Side-chain replacements in a nanobody against a GIY-YIG protein

The target was a bacterial GIY-YIG domain-containing protein: MTWYFYVVQTVKGALYAGITTNVRRRYHEHVTGSRKAAKFLRANPPSKLVFKCRIGSRSLALKVEYRFKRLPKRSKEAIIRTGVLHFDRKSGEIQQ

Starting nanobody, numbered sequentially along the chain: DVQLVESGGGLVQAGGSLGLSCAASGTISNVDAAGWYRQAPGKQREMVATSRKGGPPKYADSAKGRFTISRDNAKNTVYLQMNSLKPEDTAVYYCNYLIERYSVYLEAYWGQGTQVTVSS

All structures and binding effects were predicted by computation, and none was measured.

The first variant put serine in place of Leu106 and aspartate in place of Glu107, both in the binder's CDR3 loop. Leu106 lay against target Arg24 and Tyr27 and shared a backbone hydrogen bond with Leu49, while Glu107 rested on target Lys48. With both engineered in, the target was predicted to find the binder a far looser partner. No reliable pose emerged, and the starting design remained the baseline. Loss of leucine's nonpolar bulk was a plausible cause, though the replacements were not separated.

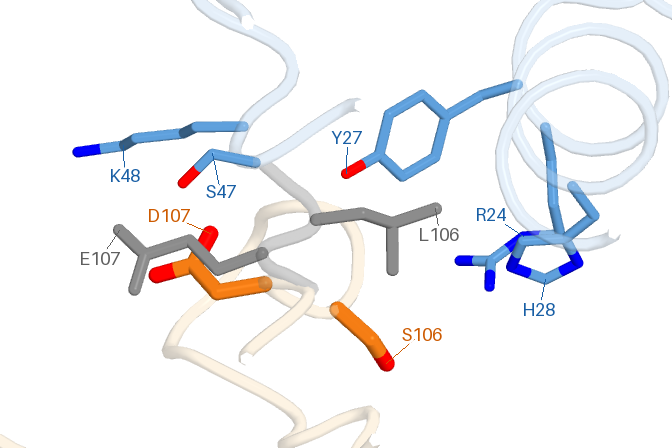
Serine in place of Leu106 and aspartate in place of Glu107 (old side chains gray, new orange), with target Arg24, Tyr27 and Lys48 in blue. Dashes in these pictures mark polar contacts in a single prediction; the discussion ignores those that don't recur across predictions.

Next came tryptophan in place of Glu100 and leucine in place of Tyr105, also in CDR3. Glu100 formed a salt bridge with target Arg24, and Tyr105 touched target Leu49. On this prediction, the pair would make binding weaker. The variant could not be placed with confidence; losing either the charge or the aromatic ring might have been responsible.

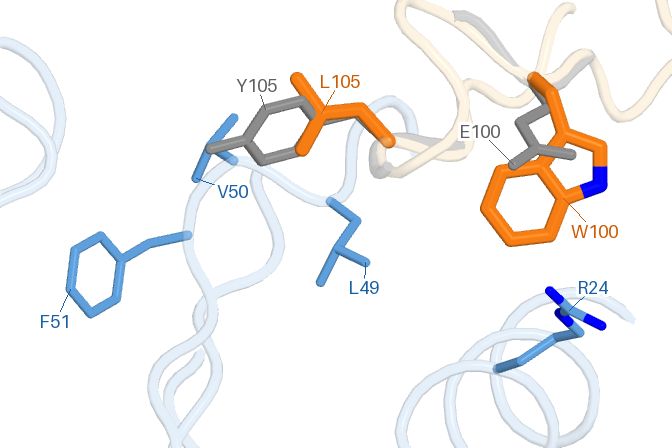
Tryptophan in place of Glu100 and leucine in place of Tyr105, near target Arg24 and Leu49.

Valine in place of Leu106 was tried alone, at the contact with target Arg24, Tyr27 and Leu49. This mutant was expected to bind far less avidly than the baseline. Its pose was uncertain. Valine is still nonpolar, so the site probably needed leucine's reach and shape as well.

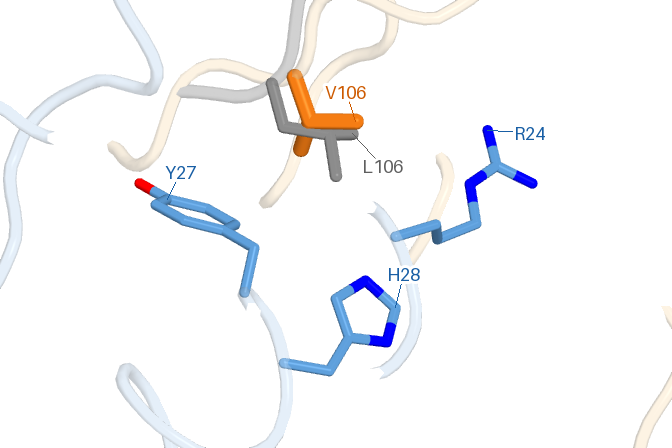
Valine in place of Leu106, beside target Arg24, Tyr27 and His28.

Proline in place of Val104 changed a CDR3 residue that leaned on target Lys52. The target was predicted to find this a tighter partner, and it became the baseline. Pro104 kept the contact, and binder Tyr105 now reached Lys52 too. Proline restricts the backbone and may have steadied the loop in a suitable shape.

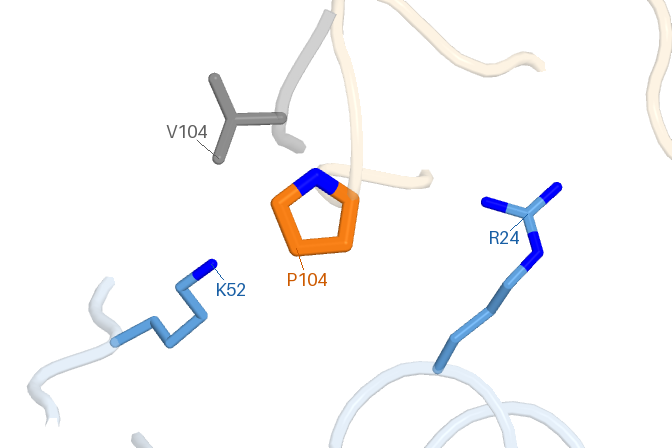
Proline in place of Val104, with target Arg24 and Lys52.

The next variant combined threonine in place of Arg52 in CDR2, threonine in place of Glu100 and phenylalanine in place of Ala108 in CDR3. Arg52 grazed target His28, and Glu100 paired with target Arg24. Ala108 sat against target Ser47, its backbone hydrogen-bonding to that residue and Tyr27. As modelled, the combination would make binding much weaker. No dependable complex formed. Crowding at 108 or loss of the salt bridge could each have contributed.

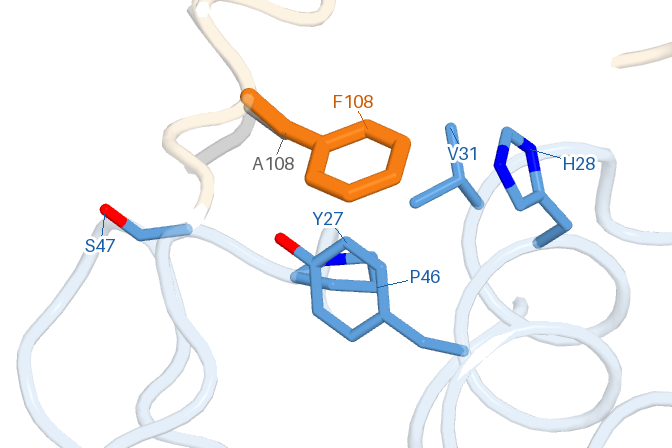
Phenylalanine in place of Ala108, overlaid on the baseline pose near target Tyr27, Val31 and Ser47.

Tryptophan in place of Asp32, in CDR1, removed a side chain that made a salt bridge to target Arg24 and a hydrogen bond to His28. The mutant was predicted to bind far less avidly than the baseline. Its contacts could not be assigned, but the large indole ring may have been hard to fit there.

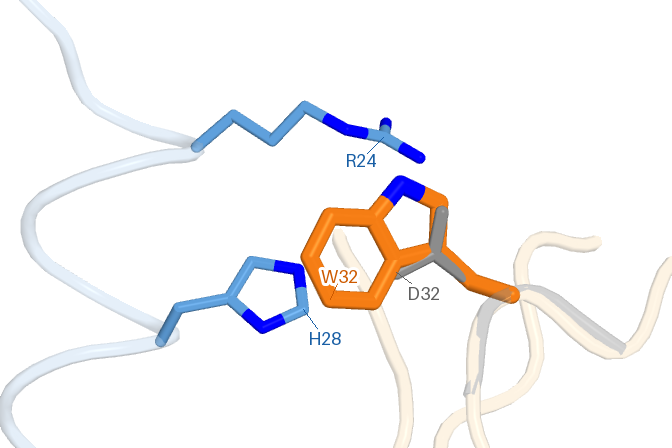
Tryptophan in place of Asp32, overlaid on the baseline pose beside target Arg24 and His28.

Histidine in place of Arg52 altered the CDR2 residue that brushed target His28. The target was expected to find this an essentially unchanged partner, so the baseline kept arginine. His52 made no consistent contact, suggesting that the position contributed little.

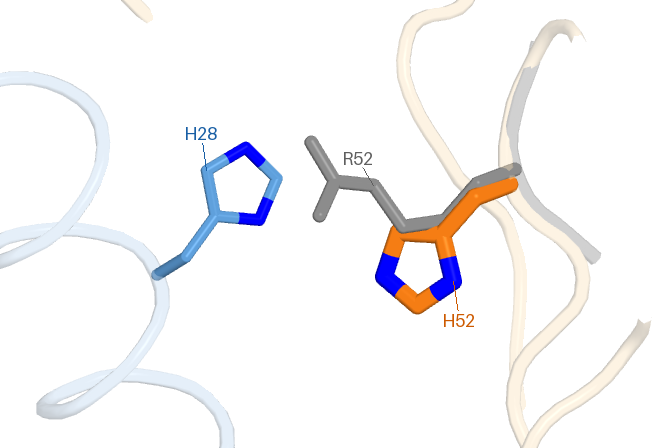
Histidine in place of Arg52, near target His28.

Leucine in place of Asp32 took away the carboxylate that engaged target Arg24 and His28. On this prediction, binding would be about the same, and aspartate stayed. Leu32 only skimmed Arg24. Binder Leu98 shifted from target Val31 to Tyr27, Ala108 picked up Val31, and Tyr105 left target Lys52. The salt bridge thus seemed dispensable, which pointed to size as tryptophan's problem.

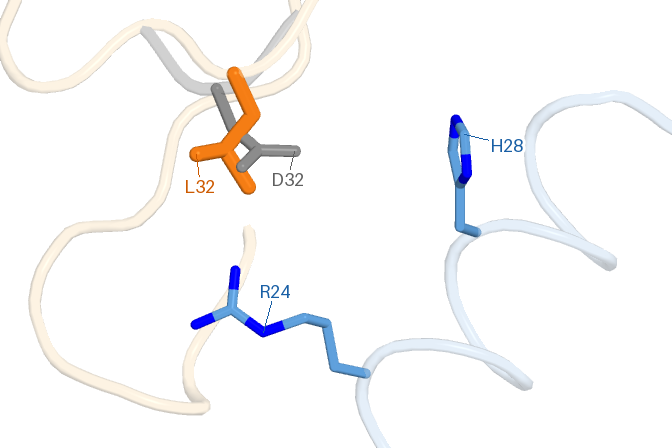
Leucine in place of Asp32, with target Arg24 and His28.

Tryptophan in place of Tyr105 enlarged the ring lying on target Leu49 and Lys52. This mutant was expected to bind much as the baseline did and was not kept. Trp105 added target Phe51. Binder Leu98 gained target Tyr27 and Ala108 gained Val31, while Leu98 and the binder's Trp110 lost Val31. The gains and losses may have cancelled.

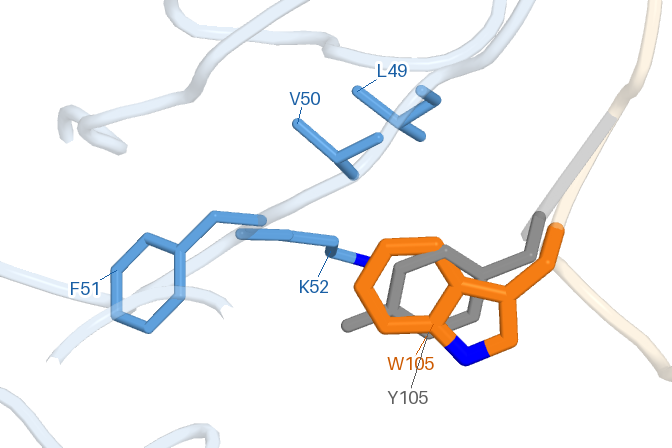
Tryptophan in place of Tyr105, along target Leu49 to Lys52.

Methionine in place of Ala33 in CDR1, arginine in place of Lys53 in CDR2 and phenylalanine in place of Tyr105 came together. Of the old residues, only Tyr105 had regular contacts, with target Leu49 and Lys52. The target was predicted to find the variant a tighter partner, and all three entered the baseline. Met33 reached His28 and Thr32 on the target helix, and Phe105 kept the tyrosine's contacts. Arg53 sat near the like charge of target Arg24, and Ala108 lost its hydrogen bond to target Tyr27. Methionine's added packing was a plausible benefit, but no single replacement could be credited.

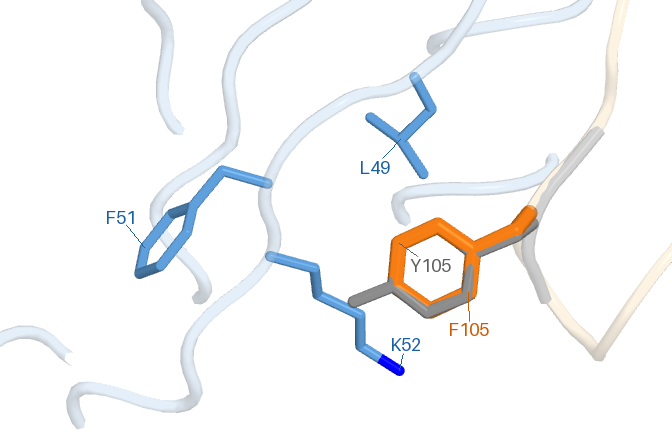
Phenylalanine in place of Tyr105, with target Leu49, Phe51 and Lys52.

Proline in place of Asp32 again removed the polar links to target Arg24 and His28. By this calculation, it would make binding weaker. Pro32 scarcely met Arg24, and binder Arg52 lost its proximity to both target residues, although Ala108 regained its bond to target Tyr27. Since leucine had been tolerated, proline's constraint on the CDR1 backbone seemed a likelier cause than the missing charge.

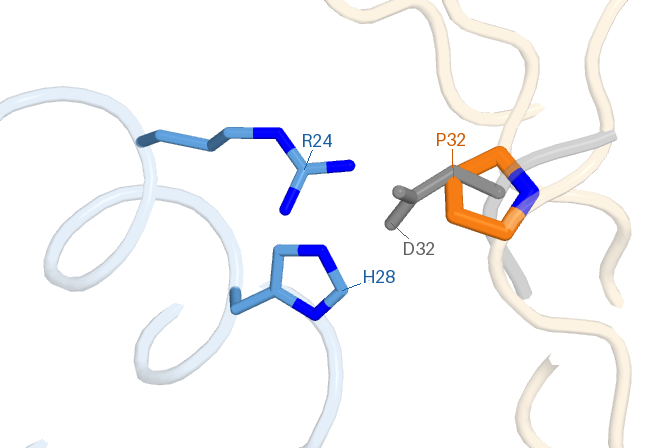
Proline in place of Asp32, near target Arg24 and His28.

Histidine in place of Ala108 put a ring where alanine nestled against target Ser47 and paired with its backbone. The mutant was expected to bind far less avidly than the baseline. No trustworthy pose resulted. With the two backbones so close, there was probably little room beyond a methyl group.

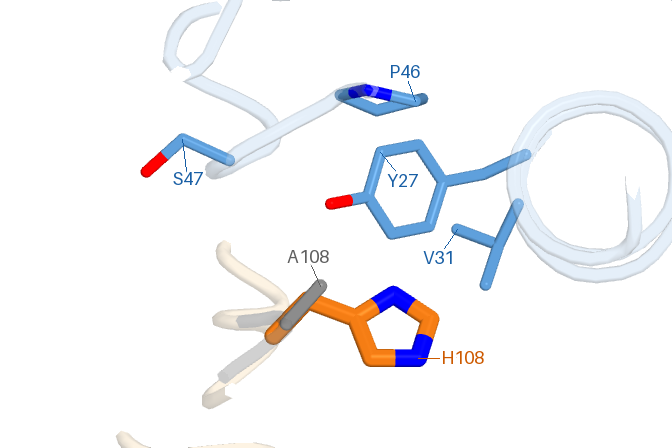
Histidine in place of Ala108, among target Tyr27, Val31, Pro46 and Ser47.

Glutamine in place of Asp32 was paired with tyrosine in place of Ala108. The aspartate had engaged target Arg24 and His28, and the alanine target Ser47. The target was predicted to find this a much looser partner. The binding geometry was unresolved. Another ring at 108 fitted the crowding explanation, though glutamine's share was unknown.

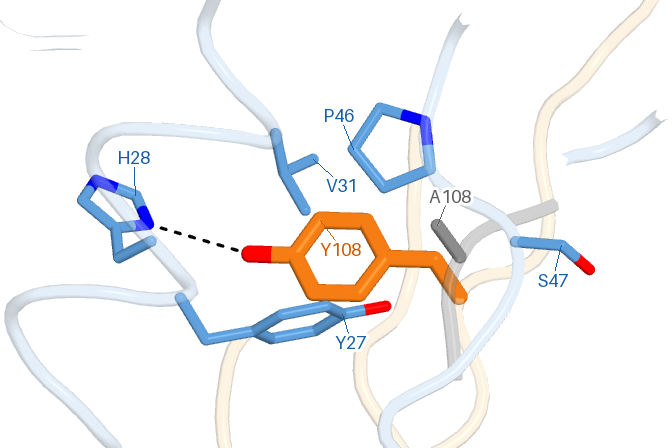
Tyrosine in place of Ala108, near target Tyr27, Val31 and Ser47.

Valine in place of Leu98 shortened a CDR3 side chain touching target His28 and Val31. On this prediction, it would make binding stronger, and it joined the baseline. Val98 held both contacts, and Ala108 recovered its hydrogen bond to target Tyr27. Binder Arg52 was no longer close to the positive target Arg24, while Phe105 lost target Lys52. The smaller residue may have let the binder settle better against the helix.

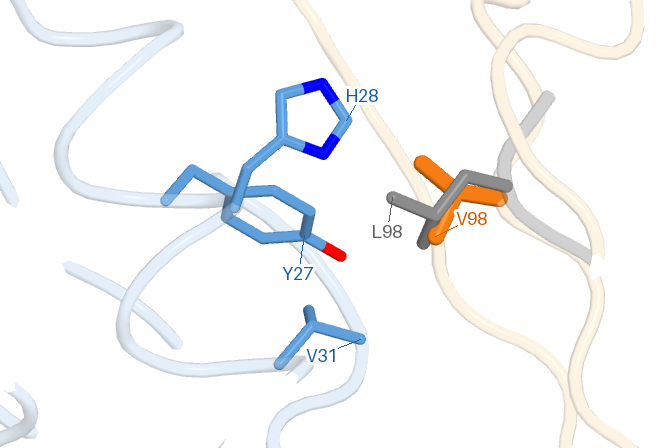
Valine in place of Leu98, facing target Tyr27, His28 and Val31.

Valine in place of Glu107 removed the charge from the residue resting on target Lys48. The mutant was expected to bind about as the baseline did, and glutamate was retained. Val107 still touched Lys48, and Val98 gained target Tyr27. The lysine contact apparently depended more on packing than on charge.

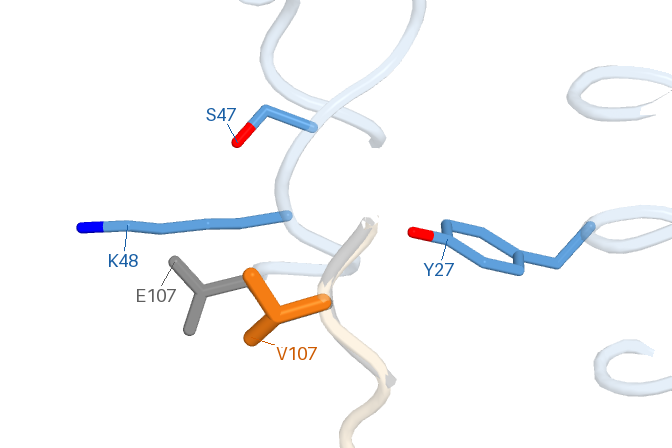
Valine in place of Glu107, with target Tyr27, Ser47 and Lys48.

Tryptophan in place of Phe105 changed the ring that now lay along target Leu49, Val50 and Phe51. The target was predicted to find it a practically unchanged partner, so phenylalanine stayed. Trp105 traded Val50 for target Lys52 and kept the others. This strand seemed to accept different aromatic rings without rewarding extra size.

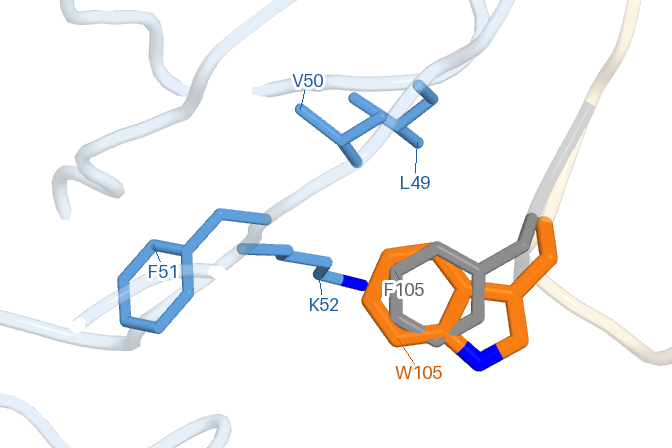
Tryptophan in place of Phe105, along target Leu49 to Lys52.

Proline in place of Ala108 altered a backbone that hydrogen-bonded to target Tyr27 and Ser47. As computed, it would make binding far weaker. No convincing pose was found. Proline lacks an amide hydrogen and suits strand pairing poorly, so it probably disrupted these bonds.

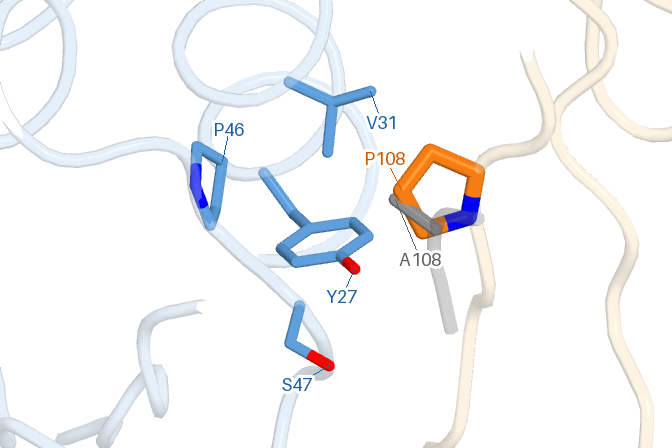
Proline in place of Ala108, beside target Tyr27, Pro46 and Ser47.

Phenylalanine in place of Ala108 was then tried alone, at the same links to target Tyr27 and Ser47. The mutant was predicted to bind far less avidly than the baseline. It could not be positioned reliably. The ring was enough to do the damage, most likely by pushing the paired backbones apart.

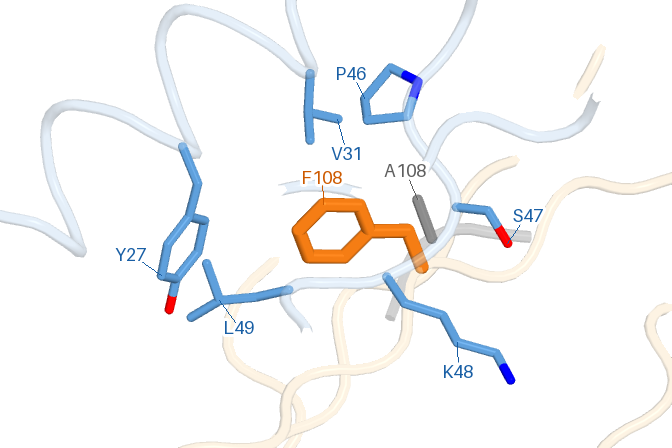
Phenylalanine in place of Ala108, with target Tyr27, Val31 and Pro46 to Leu49.

Valine in place of Ala34, in CDR1, was combined with valine in place of Glu107. Ala34 had no lasting target contact, and Glu107 lay against target Lys48. The target was expected to find this a tighter partner, and both replacements were kept. Val107 maintained the lysine contact, while Val34 made no stable one. Because Val107 alone had changed little on the same baseline, the gain appeared to require Val34, by itself or in combination. The contacts did not explain why.

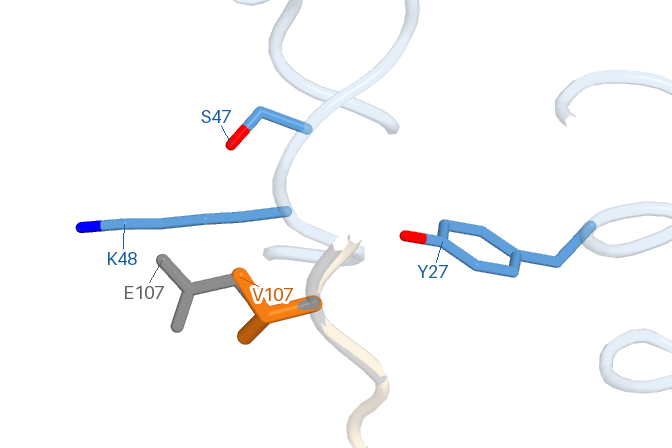
Valine in place of Glu107, near target Tyr27, Ser47 and Lys48.

This variant was the best overall, carrying Met33, Val34, Arg53, Val98, Pro104, Phe105 and Val107. It was predicted to bind far better than the starting nanobody, with a confidently modelled interface.

Final sequence: DVQLVESGGGLVQAGGSLGLSCAASGTISNVDMVGWYRQAPGKQREMVATSRRGGPPKYADSAKGRFTISRDNAKNTVYLQMNSLKPEDTAVYYCNYVIERYSPFLVAYWGQGTQVTVSS

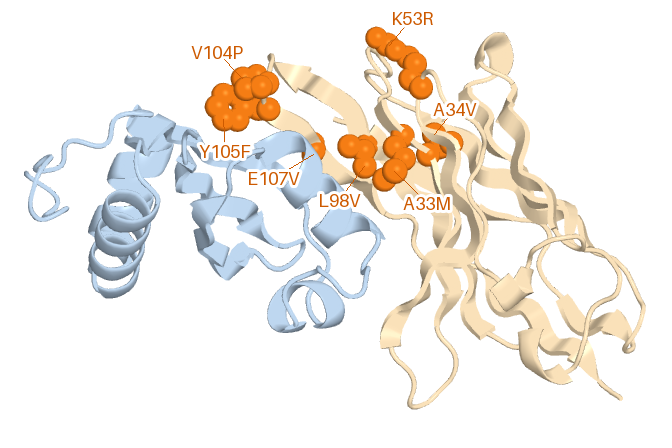
The whole final complex, with the target pale blue, the binder pale orange and side chains that differ from the start as orange spheres.

The predictions favored a binder whose CDR3 paired with the target strand, backbone to backbone, from Leu106 to target Leu49 and from Ala108 to target Ser47. Position 106 needed leucine's reach toward target Arg24 and Tyr27, and 108 needed a small residue with a free backbone amide. Proline was favored at 104, aromatic rings suited 105, and 107 could meet target Lys48 without a charge.

Against the target helix, the favored design placed compact Val98 on Val31 and flexible Met33 across His28, Val31 and Thr32. Binder Asp32 and Glu100 both paired with target Arg24, although leucine could stand in at 32 and Glu100 was never replaced alone. The binder's framework added contacts that went untested: Tyr37 with target Thr32, Arg45 with the backbone of target Val31 and Arg42, and Trp110 with target Val31, Pro45 and Pro46. The predictions argued against shortening Leu106, and against tryptophan or proline at 32 and aromatic rings or proline at 108.